# Swapping side chains on a minibinder against a CHRD domain-containing protein

The starting design was an 87-residue helical minibinder, modelled against a CHRD domain-containing protein from a Deltaproteobacteria bacterium (the target sequence may be a single domain of it). All structures and binding effects described here were computed, not measured.

Target: MIRIGMVALAFGLAACGSSGPATHFTATMKASNEVGTTVNSSGTGTADYTVDGGTVTFTVNFSGLTSNANMAHIHVGPPGVNGTVAVSFTQLVPHAPDGGFSGSFTAANVLTASIPDGGMGVDAGDFNGLLQLMRAGNTYTNVHTTAYTGGEIRGQNQPQ

Starting design: QSSREEVQKYLREVSELLQQGEEAPDVEEYIEILKEILKVLDLILEKLEQMENPDEKLIEFIKKMREGIQEVLREAEQKAEEERRRQ

Co-folded model of the target and the binder:
Amino acid sequence: MIRIGMVALAFGLAACGSSGPATHFTATMKASNEVGTTVNSSGTGTADYTVDGGTVTFTVNFSGLTSNANMAHIHVGPPGVNGTVAVSFTQLVPHAPDGGFSGSFTAANVLTASIPDGGMGVDAGDFNGLLQLMRAGNTYTNVHTTAYTGGEIRGQNQPQ
Amino acid sequence: QSSREEVQKYLREVSELLQQGEEAPDVEEYIEILKEILKVLDLILEKLEQMENPDEKLIEFIKKMREGIQEVLREAEQKAEEERRRQ
Repeated sequence: MIRIGMVALAFGLAACGSSGPATHFTATMKASNEVGTTVNSSGTGTADYTVDGGTVTFTVNFSGLTSNANMAHIHVGPPGVNGTVAVSFTQLVPHAPDGGFSGSFTAANVLTASIPDGGMGVDAGDFNGLLQLMRAGNTYTNVHTTAYTGGEIRGQNQPQ
Repeated sequence: QSSREEVQKYLREVSELLQQGEEAPDVEEYIEILKEILKVLDLILEKLEQMENPDEKLIEFIKKMREGIQEVLREAEQKAEEERRRQ
């Protein structure tokens, strides 16, 4: 009785392995996550991404920046590594030290991006390749400002 | 090569130039890199609009990116002008 029930429970709970790949990601952005440059900022931000078919919808918020935000991106890169831009949100960014924006992107918005050694990256248009990097924790959201053109706040996009 | 391959090469160049701008040592170098990005975006649009079946979603994306970069360039030029006036 008990041993049979425990086996059935294990197979029933193995349906947890039937959950698909992550479709929701969040980033918490802070200046202390910037790499290679000392950023003296108390600014913070969040990014939320939701995958629905071939579309990602997003909301990004930021506050307390040292100067106006003016660019924001998804970059390829693991923690501690700077990579190039995979998705640009620059046209959506309100030019202010506090604000936010929302929108969507598809395969058309994916740029060729990689880390310096070329060991990790995506080609332009490779939506599923970008999602694989996001699911592995190998992308980050970055908000750039007039004072910190290399980025003021950064956070890894983590599957939820 | 094909027009698609040329567009892919230019898109790669845009991503590399965005990174170069992030690493620019001063506002004048940053301005020059932003101008180069705009030139490459114009080349992409020229190629896309010449295609028989143009990718309208990509064209719209490139146009919007161009508008965003133009706004950043105007800000960078204003900052450089203000710094010169303080000298």

The binder sat on the target mainly through helices 1 and 3. On helix 1, Ser15 hydrogen-bonded to target Thr84 and to the backbone of Val85 and Thr112, while Leu18 lay against target Val85 and Glu22 against His144 and Gly150. Helix 2 contributed Tyr30, resting on target Thr149. On helix 3, Phe61 and Met65 met target Leu111, Val72 covered target Asn70 and Met71, and Glu75 hydrogen-bonded to target Asn70 and His95.

In each round, a script made one or two swaps in the best design so far, the current lead, and the variant was compared with it.

## Around helix 1 and the following loop

Round 1 changed Asp26 to Asn, which appeared binding-neutral in the prediction. Neither side chain made a steady contact with the target from this binder loop, so removing the negative charge probably had little to act on. The starting design remained the current lead.

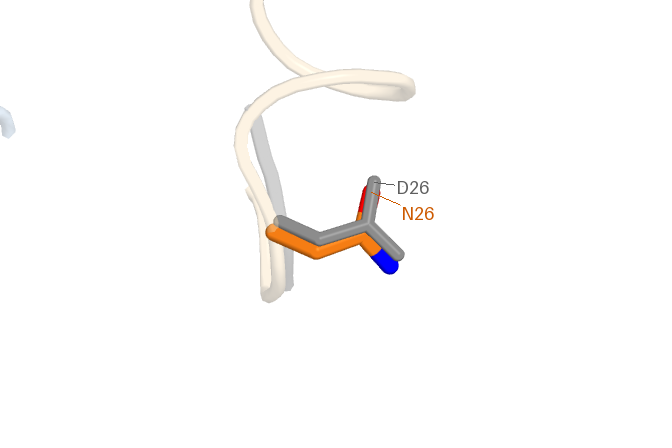
Asp26 to Asn, with the old side chain in gray and the new one in orange; target residues, blue in these close-ups, are too distant to appear here. Throughout, dashed lines are the polar contacts of just the one model drawn; the text follows the consensus of the predictions, so the two can differ.

Round 2 combined Ser15 to Thr with Ile69 to Ala, and predicted binding weakened. Thr15 kept the hydrogen bond to the backbone of target Thr112, but lost the one to Val85 and merely leaned on Thr84. Ala69 gave up isoleucine's light touch on target Met71 and Thr90, and binder Leu11 left target Ala124. Threonine's extra methyl may have hindered placement of its hydroxyl, though the loss of bulk at 69 could also have mattered. Both swaps were dropped.

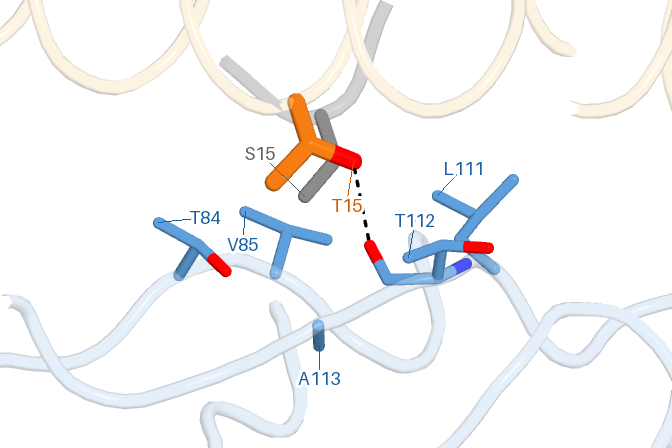
Ser15 to Thr beside target Thr84, Val85, Leu111, Thr112 and Ala113.

After round 3, Gln8 to Leu, computed binding remained comparable. Glutamine had only grazed target Ala124, whereas leucine settled against it. A nonpolar side chain suits an alanine neighbour, but this small contact was apparently not enough, and the current lead stood.

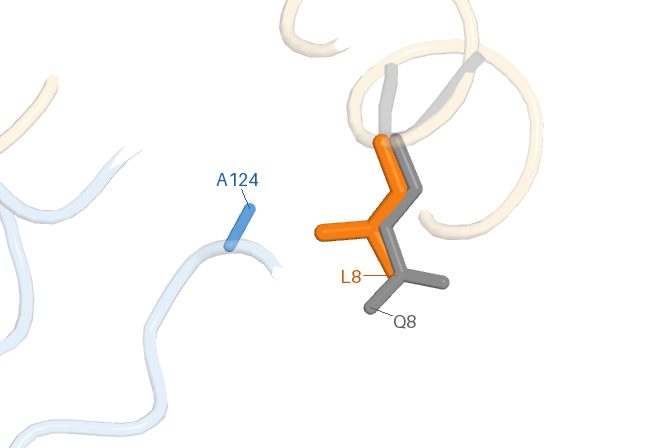
Gln8 to Leu beside target Ala124.

In round 4, Glu22 to Gln together with Tyr30 to Arg appeared to disfavor predicted binding strongly. Glu22 had lain against target His144 and Gly150, and Tyr30 against Thr149, but the variant could not be placed reliably on the target. The pair removed an acid and introduced a positive charge near several target histidines, possibly a poor match, and also sacrificed an aromatic ring. Neither swap could be blamed separately, and neither was kept.

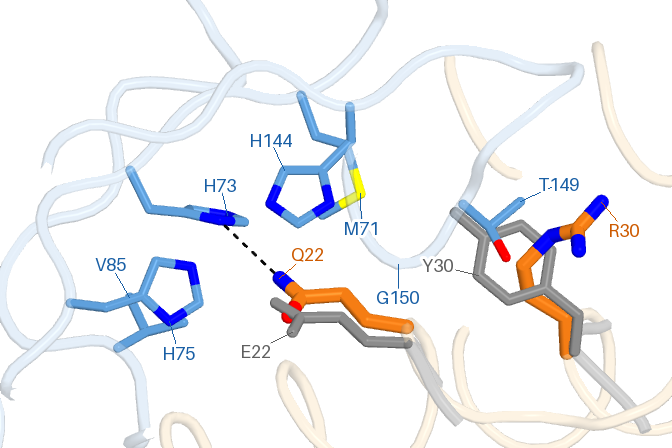
Glu22 to Gln and Tyr30 to Arg, with target Met71, His73, His75, Val85, His144, Thr149 and Gly150.

## Along helix 3

Round 5, Glu75 to Ser, weakened modelled binding. The glutamate had hydrogen-bonded to target Asn70 and His95, while serine only brushed His95 and Thr146. Binder Met65 also lost its contact with target Leu111. Serine is polar too, but it probably lacked the reach and the carboxylate needed to bridge the two partners. Glu75 stayed.

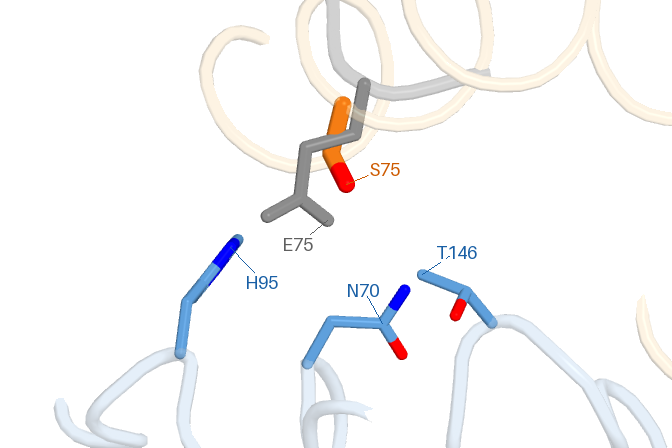
Glu75 to Ser near target Asn70, His95 and Thr146.

Round 6 paired Lys57 to Ala with Phe61 to Glu, and expected binding remained comparable. Ala57 lost a faint contact with target Ala108. Phe61 had rested on target Asn109 and Leu111; Glu61 gave up the leucine but hydrogen-bonded to the asparagine. A polar contact may have compensated for a nonpolar one at this mixed surface. The pair was not carried forward.

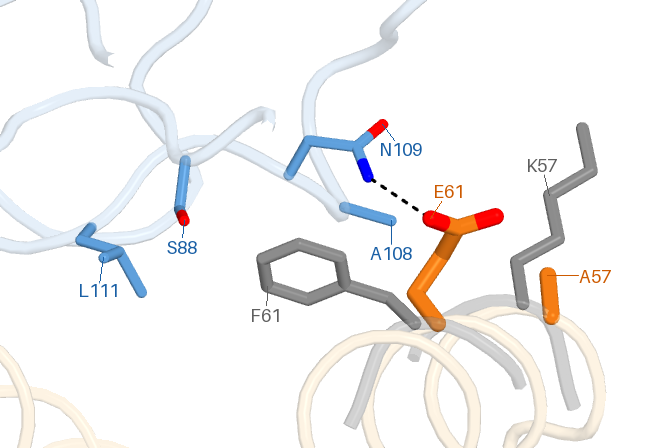
Phe61 to Glu and Lys57 to Ala, with target Ser88, Ala108, Asn109 and Leu111.

Round 7's swaps, Glu71 to Gln and Glu75 to Lys, were predicted to disfavor binding heavily. Both glutamates had contacted target His95, and the variant had no dependable bound arrangement. Lysine cannot accept hydrogen bonds as a carboxylate does, a plausible cause given round 5, although the swap at 71 may have contributed. The pair was discarded.

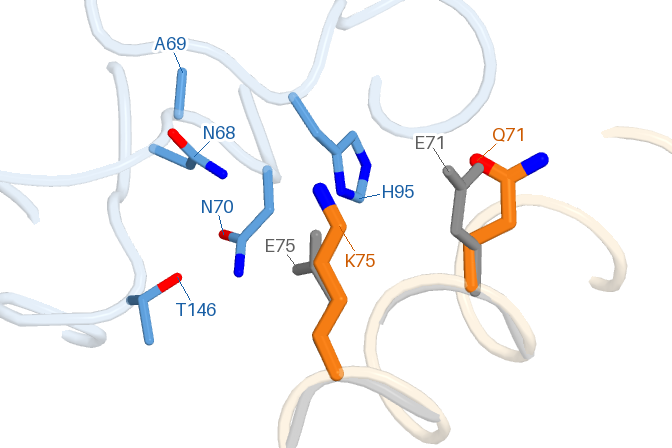
Glu75 to Lys and Glu71 to Gln, laid onto the earlier design's pose, with target Asn68, Ala69, Asn70, His95 and Thr146.

Round 8 changed Glu71 to Asn and Glu75 to Tyr, which greatly weakened predicted binding. Again the model found no convincing placement, so the current lead stood. Short, positive and aromatic replacements at 75 had all accompanied losses, suggesting that target Asn70 and His95 suited glutamate's combination of length and charge.

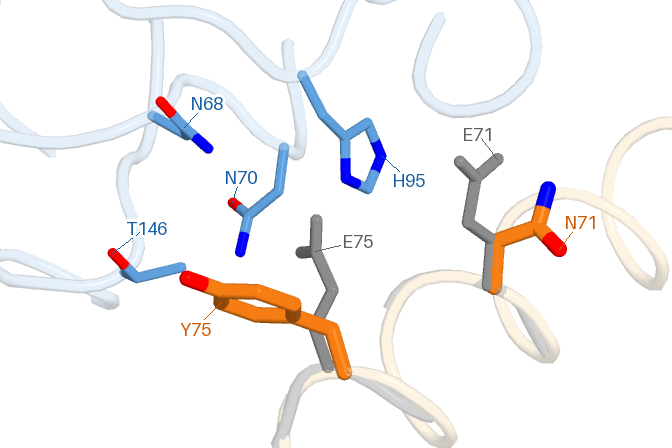
Glu75 to Tyr and Glu71 to Asn near target Asn68, Asn70, His95 and Thr146.

After round 9, Met65 to Leu, computed binding improved. Methionine had lain against target Leu111, whereas leucine made only glancing contacts with target Ser88, Thr90 and Gln91. Binder Leu11 also left target Ala124, and Ser15 lost its hydrogen bond to target Thr84. These contacts did not explain the gain, though leucine, being less flexible, may have cost less to hold in place. This variant became the current lead.

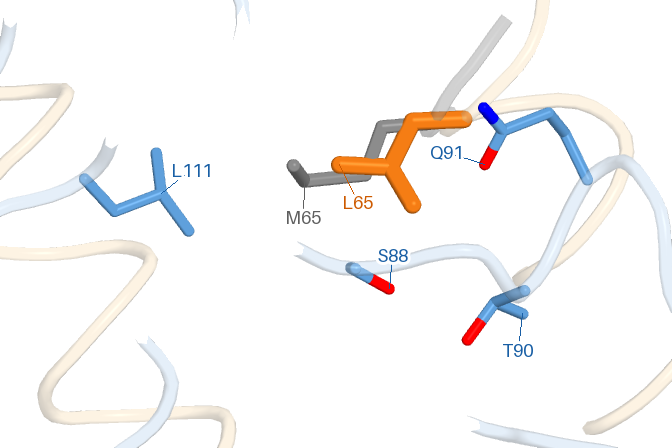
Met65 to Leu among target Ser88, Thr90, Gln91 and Leu111.

## Helix 2 and the face of helix 3

In round 10, Tyr30 to His with Gly68 to Phe appeared strongly unfavorable for predicted binding. Tyr30 had rested on target Thr149, Gly68 had just reached target Thr90 and Gln91, and the variant yielded no trustworthy pose. A phenyl ring may not have fitted where glycine let the helix approach closely, but the smaller, more polar ring at 30 was another possible cause. Both swaps were dropped.

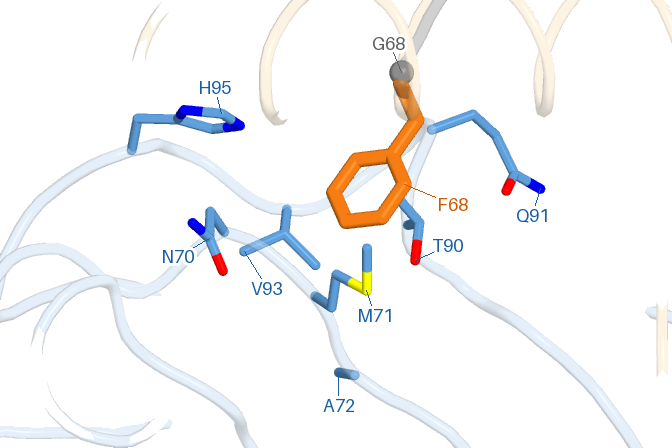
Gly68 to Phe, laid onto the earlier design's pose, with target Asn70, Met71, Ala72, Thr90, Gln91, Val93 and His95.

Round 11, Leu58 to Ala plus Val72 to His, sharply weakened modelled binding. Leu58 had only skimmed target Ala108, while Val72 had sat against target Asn70 and Met71. With no reliable pose for the variant, crowding by the histidine ring was only an inference, and trimming Leu58 might also have hurt. The current lead was unchanged.

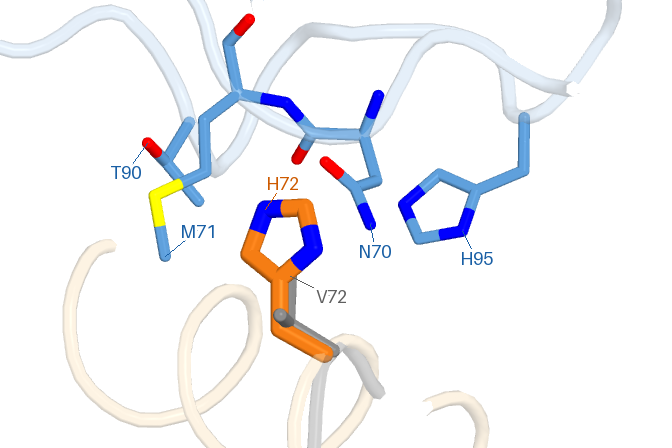
Val72 to His, laid onto the earlier design's pose, with target Asn70, Met71, Thr90 and His95.

## Positions on helices 1 and 3

Following round 12, Arg12 to Tyr, expected binding remained comparable. Tyrosine lay against target Thr112 as arginine had, suggesting that this contact did not require a positive charge. Binder Leu11 regained target Ala124, Ser15 regained its bond to target Thr84, and Leu58 settled onto target Ala108. These additions brought no clear benefit, and the swap was not kept.

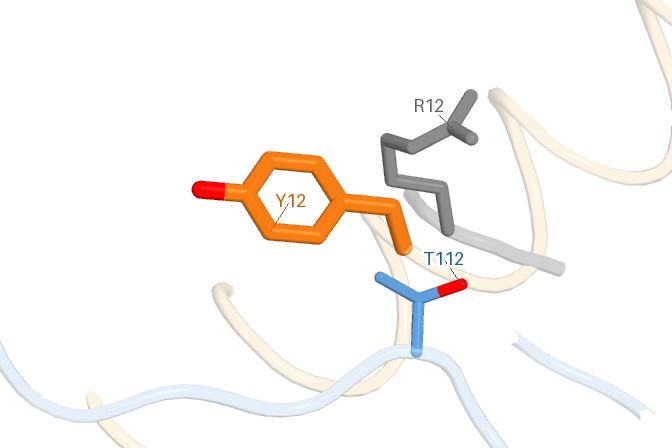
Arg12 to Tyr against target Thr112.

Taken on its own, round 13's Val72 to Leu appeared to disfavor binding severely in the model. Leucine still met target Asn70 and Met71 and also reached Thr90, but binder Glu75 lost its hydrogen bond to target Asn70 and Tyr30 left target Thr149. The longer side chain may have wedged the surfaces apart, consistent with the histidine variant in round 11. Val72 stayed.

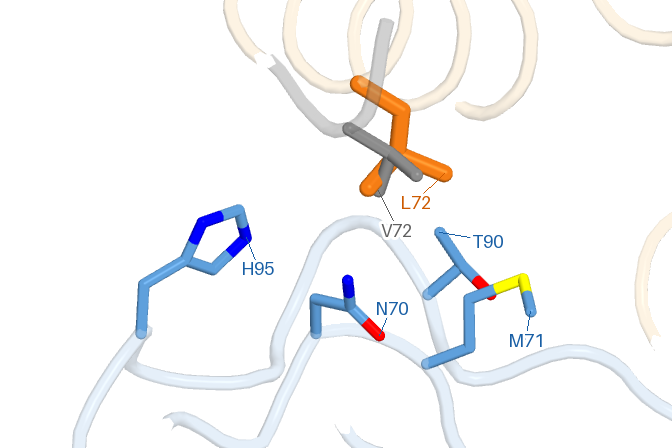
Val72 to Leu among target Asn70, Met71, Thr90 and His95.

Round 14 combined Gln8 to Leu with Arg12 to Lys and strengthened predicted binding. Leu8 lightly touched target Thr112 as well as Ala124, and Lys12 kept arginine's contact with Thr112. Binder Leu11 and Ser15 recovered their contacts with target Ala124 and Thr84, but they had done so in round 12 without a gain, so the reason was unclear. Leu8 alone had been neutral in the starting design and Lys12 was never tried alone, so the credit went to the pair. This variant became the current lead.

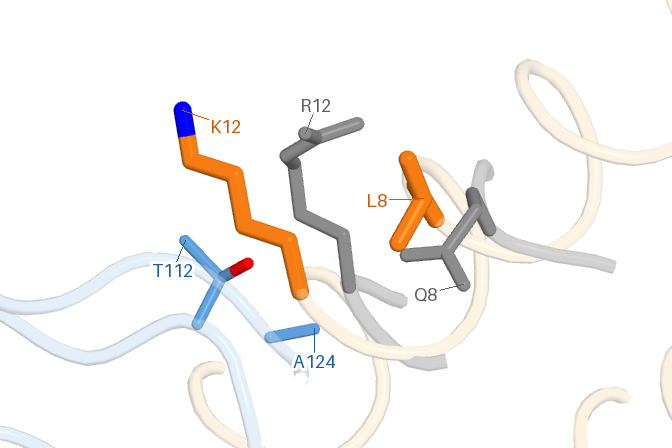
Arg12 to Lys and Gln8 to Leu beside target Thr112 and Ala124.

After round 15, Lys57 to Glu with Glu71 to Val, computed binding remained comparable. Glu57 lost lysine's faint contacts with target Thr106 and Ala108. Val71 met target Leu111, a suitably nonpolar partner, whereas Glu71 had met His95. The binder had adopted a different pose, however, so this said little about valine in the original site. The current lead stood.

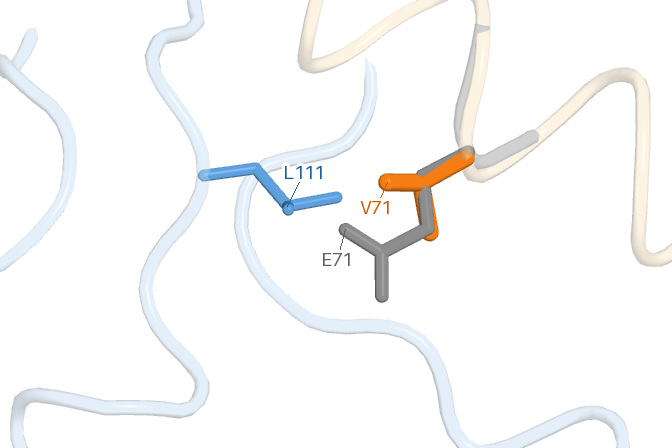
Glu71 to Val beside target Leu111, with the old binder laid onto the new pose.

## The whole interface

The best design came from round 14 and carried Gln8 to Leu, Arg12 to Lys and Met65 to Leu. It was predicted to bind better than the starting design, with a confidently modelled interface.

Final design: QSSREEVLKYLKEVSELLQQGEEAPDVEEYIEILKEILKVLDLILEKLEQMENPDEKLIEFIKKLREGIQEVLREAEQKAEEERRRQ

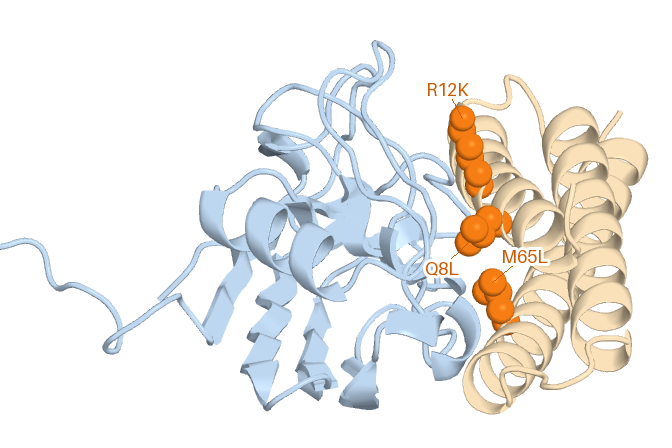
The final complex, with the target in pale blue, the binder in pale orange and the side chains that differ from the start as orange spheres.

On helix 1, the predictions favored a small hydroxyl at binder Ser15, bonding to target Thr84 and the backbone of Val85 and Thr112. Nonpolar Leu11 and Leu18 flanked it, covering target Leu111, Ala124, Met71 and Val85. In the final model, binder Gln19 and Glu22 hydrogen-bonded to target His75 and His144 respectively, and Tyr30 of helix 2 rested on target Thr149. Keeping Glu22 and Tyr30 looked prudent, although they were only changed in paired swaps.

On helix 3, the predictions favored a compact valine at 72 against target Asn70 and Met71, and a glutamate at 75 bridging target Asn70 and His95, with binder Lys79 bonding to the backbone of target Thr146. Leucine was preferred to methionine at 65, and Leu8 with Lys12 helped as a pair, while positions 26, 57 and 61 seemed tolerant. The changes to avoid, by these predictions, were enlarging Val72, replacing the acid at 75 and, less certainly, adding bulk at Ser15 or Gly68.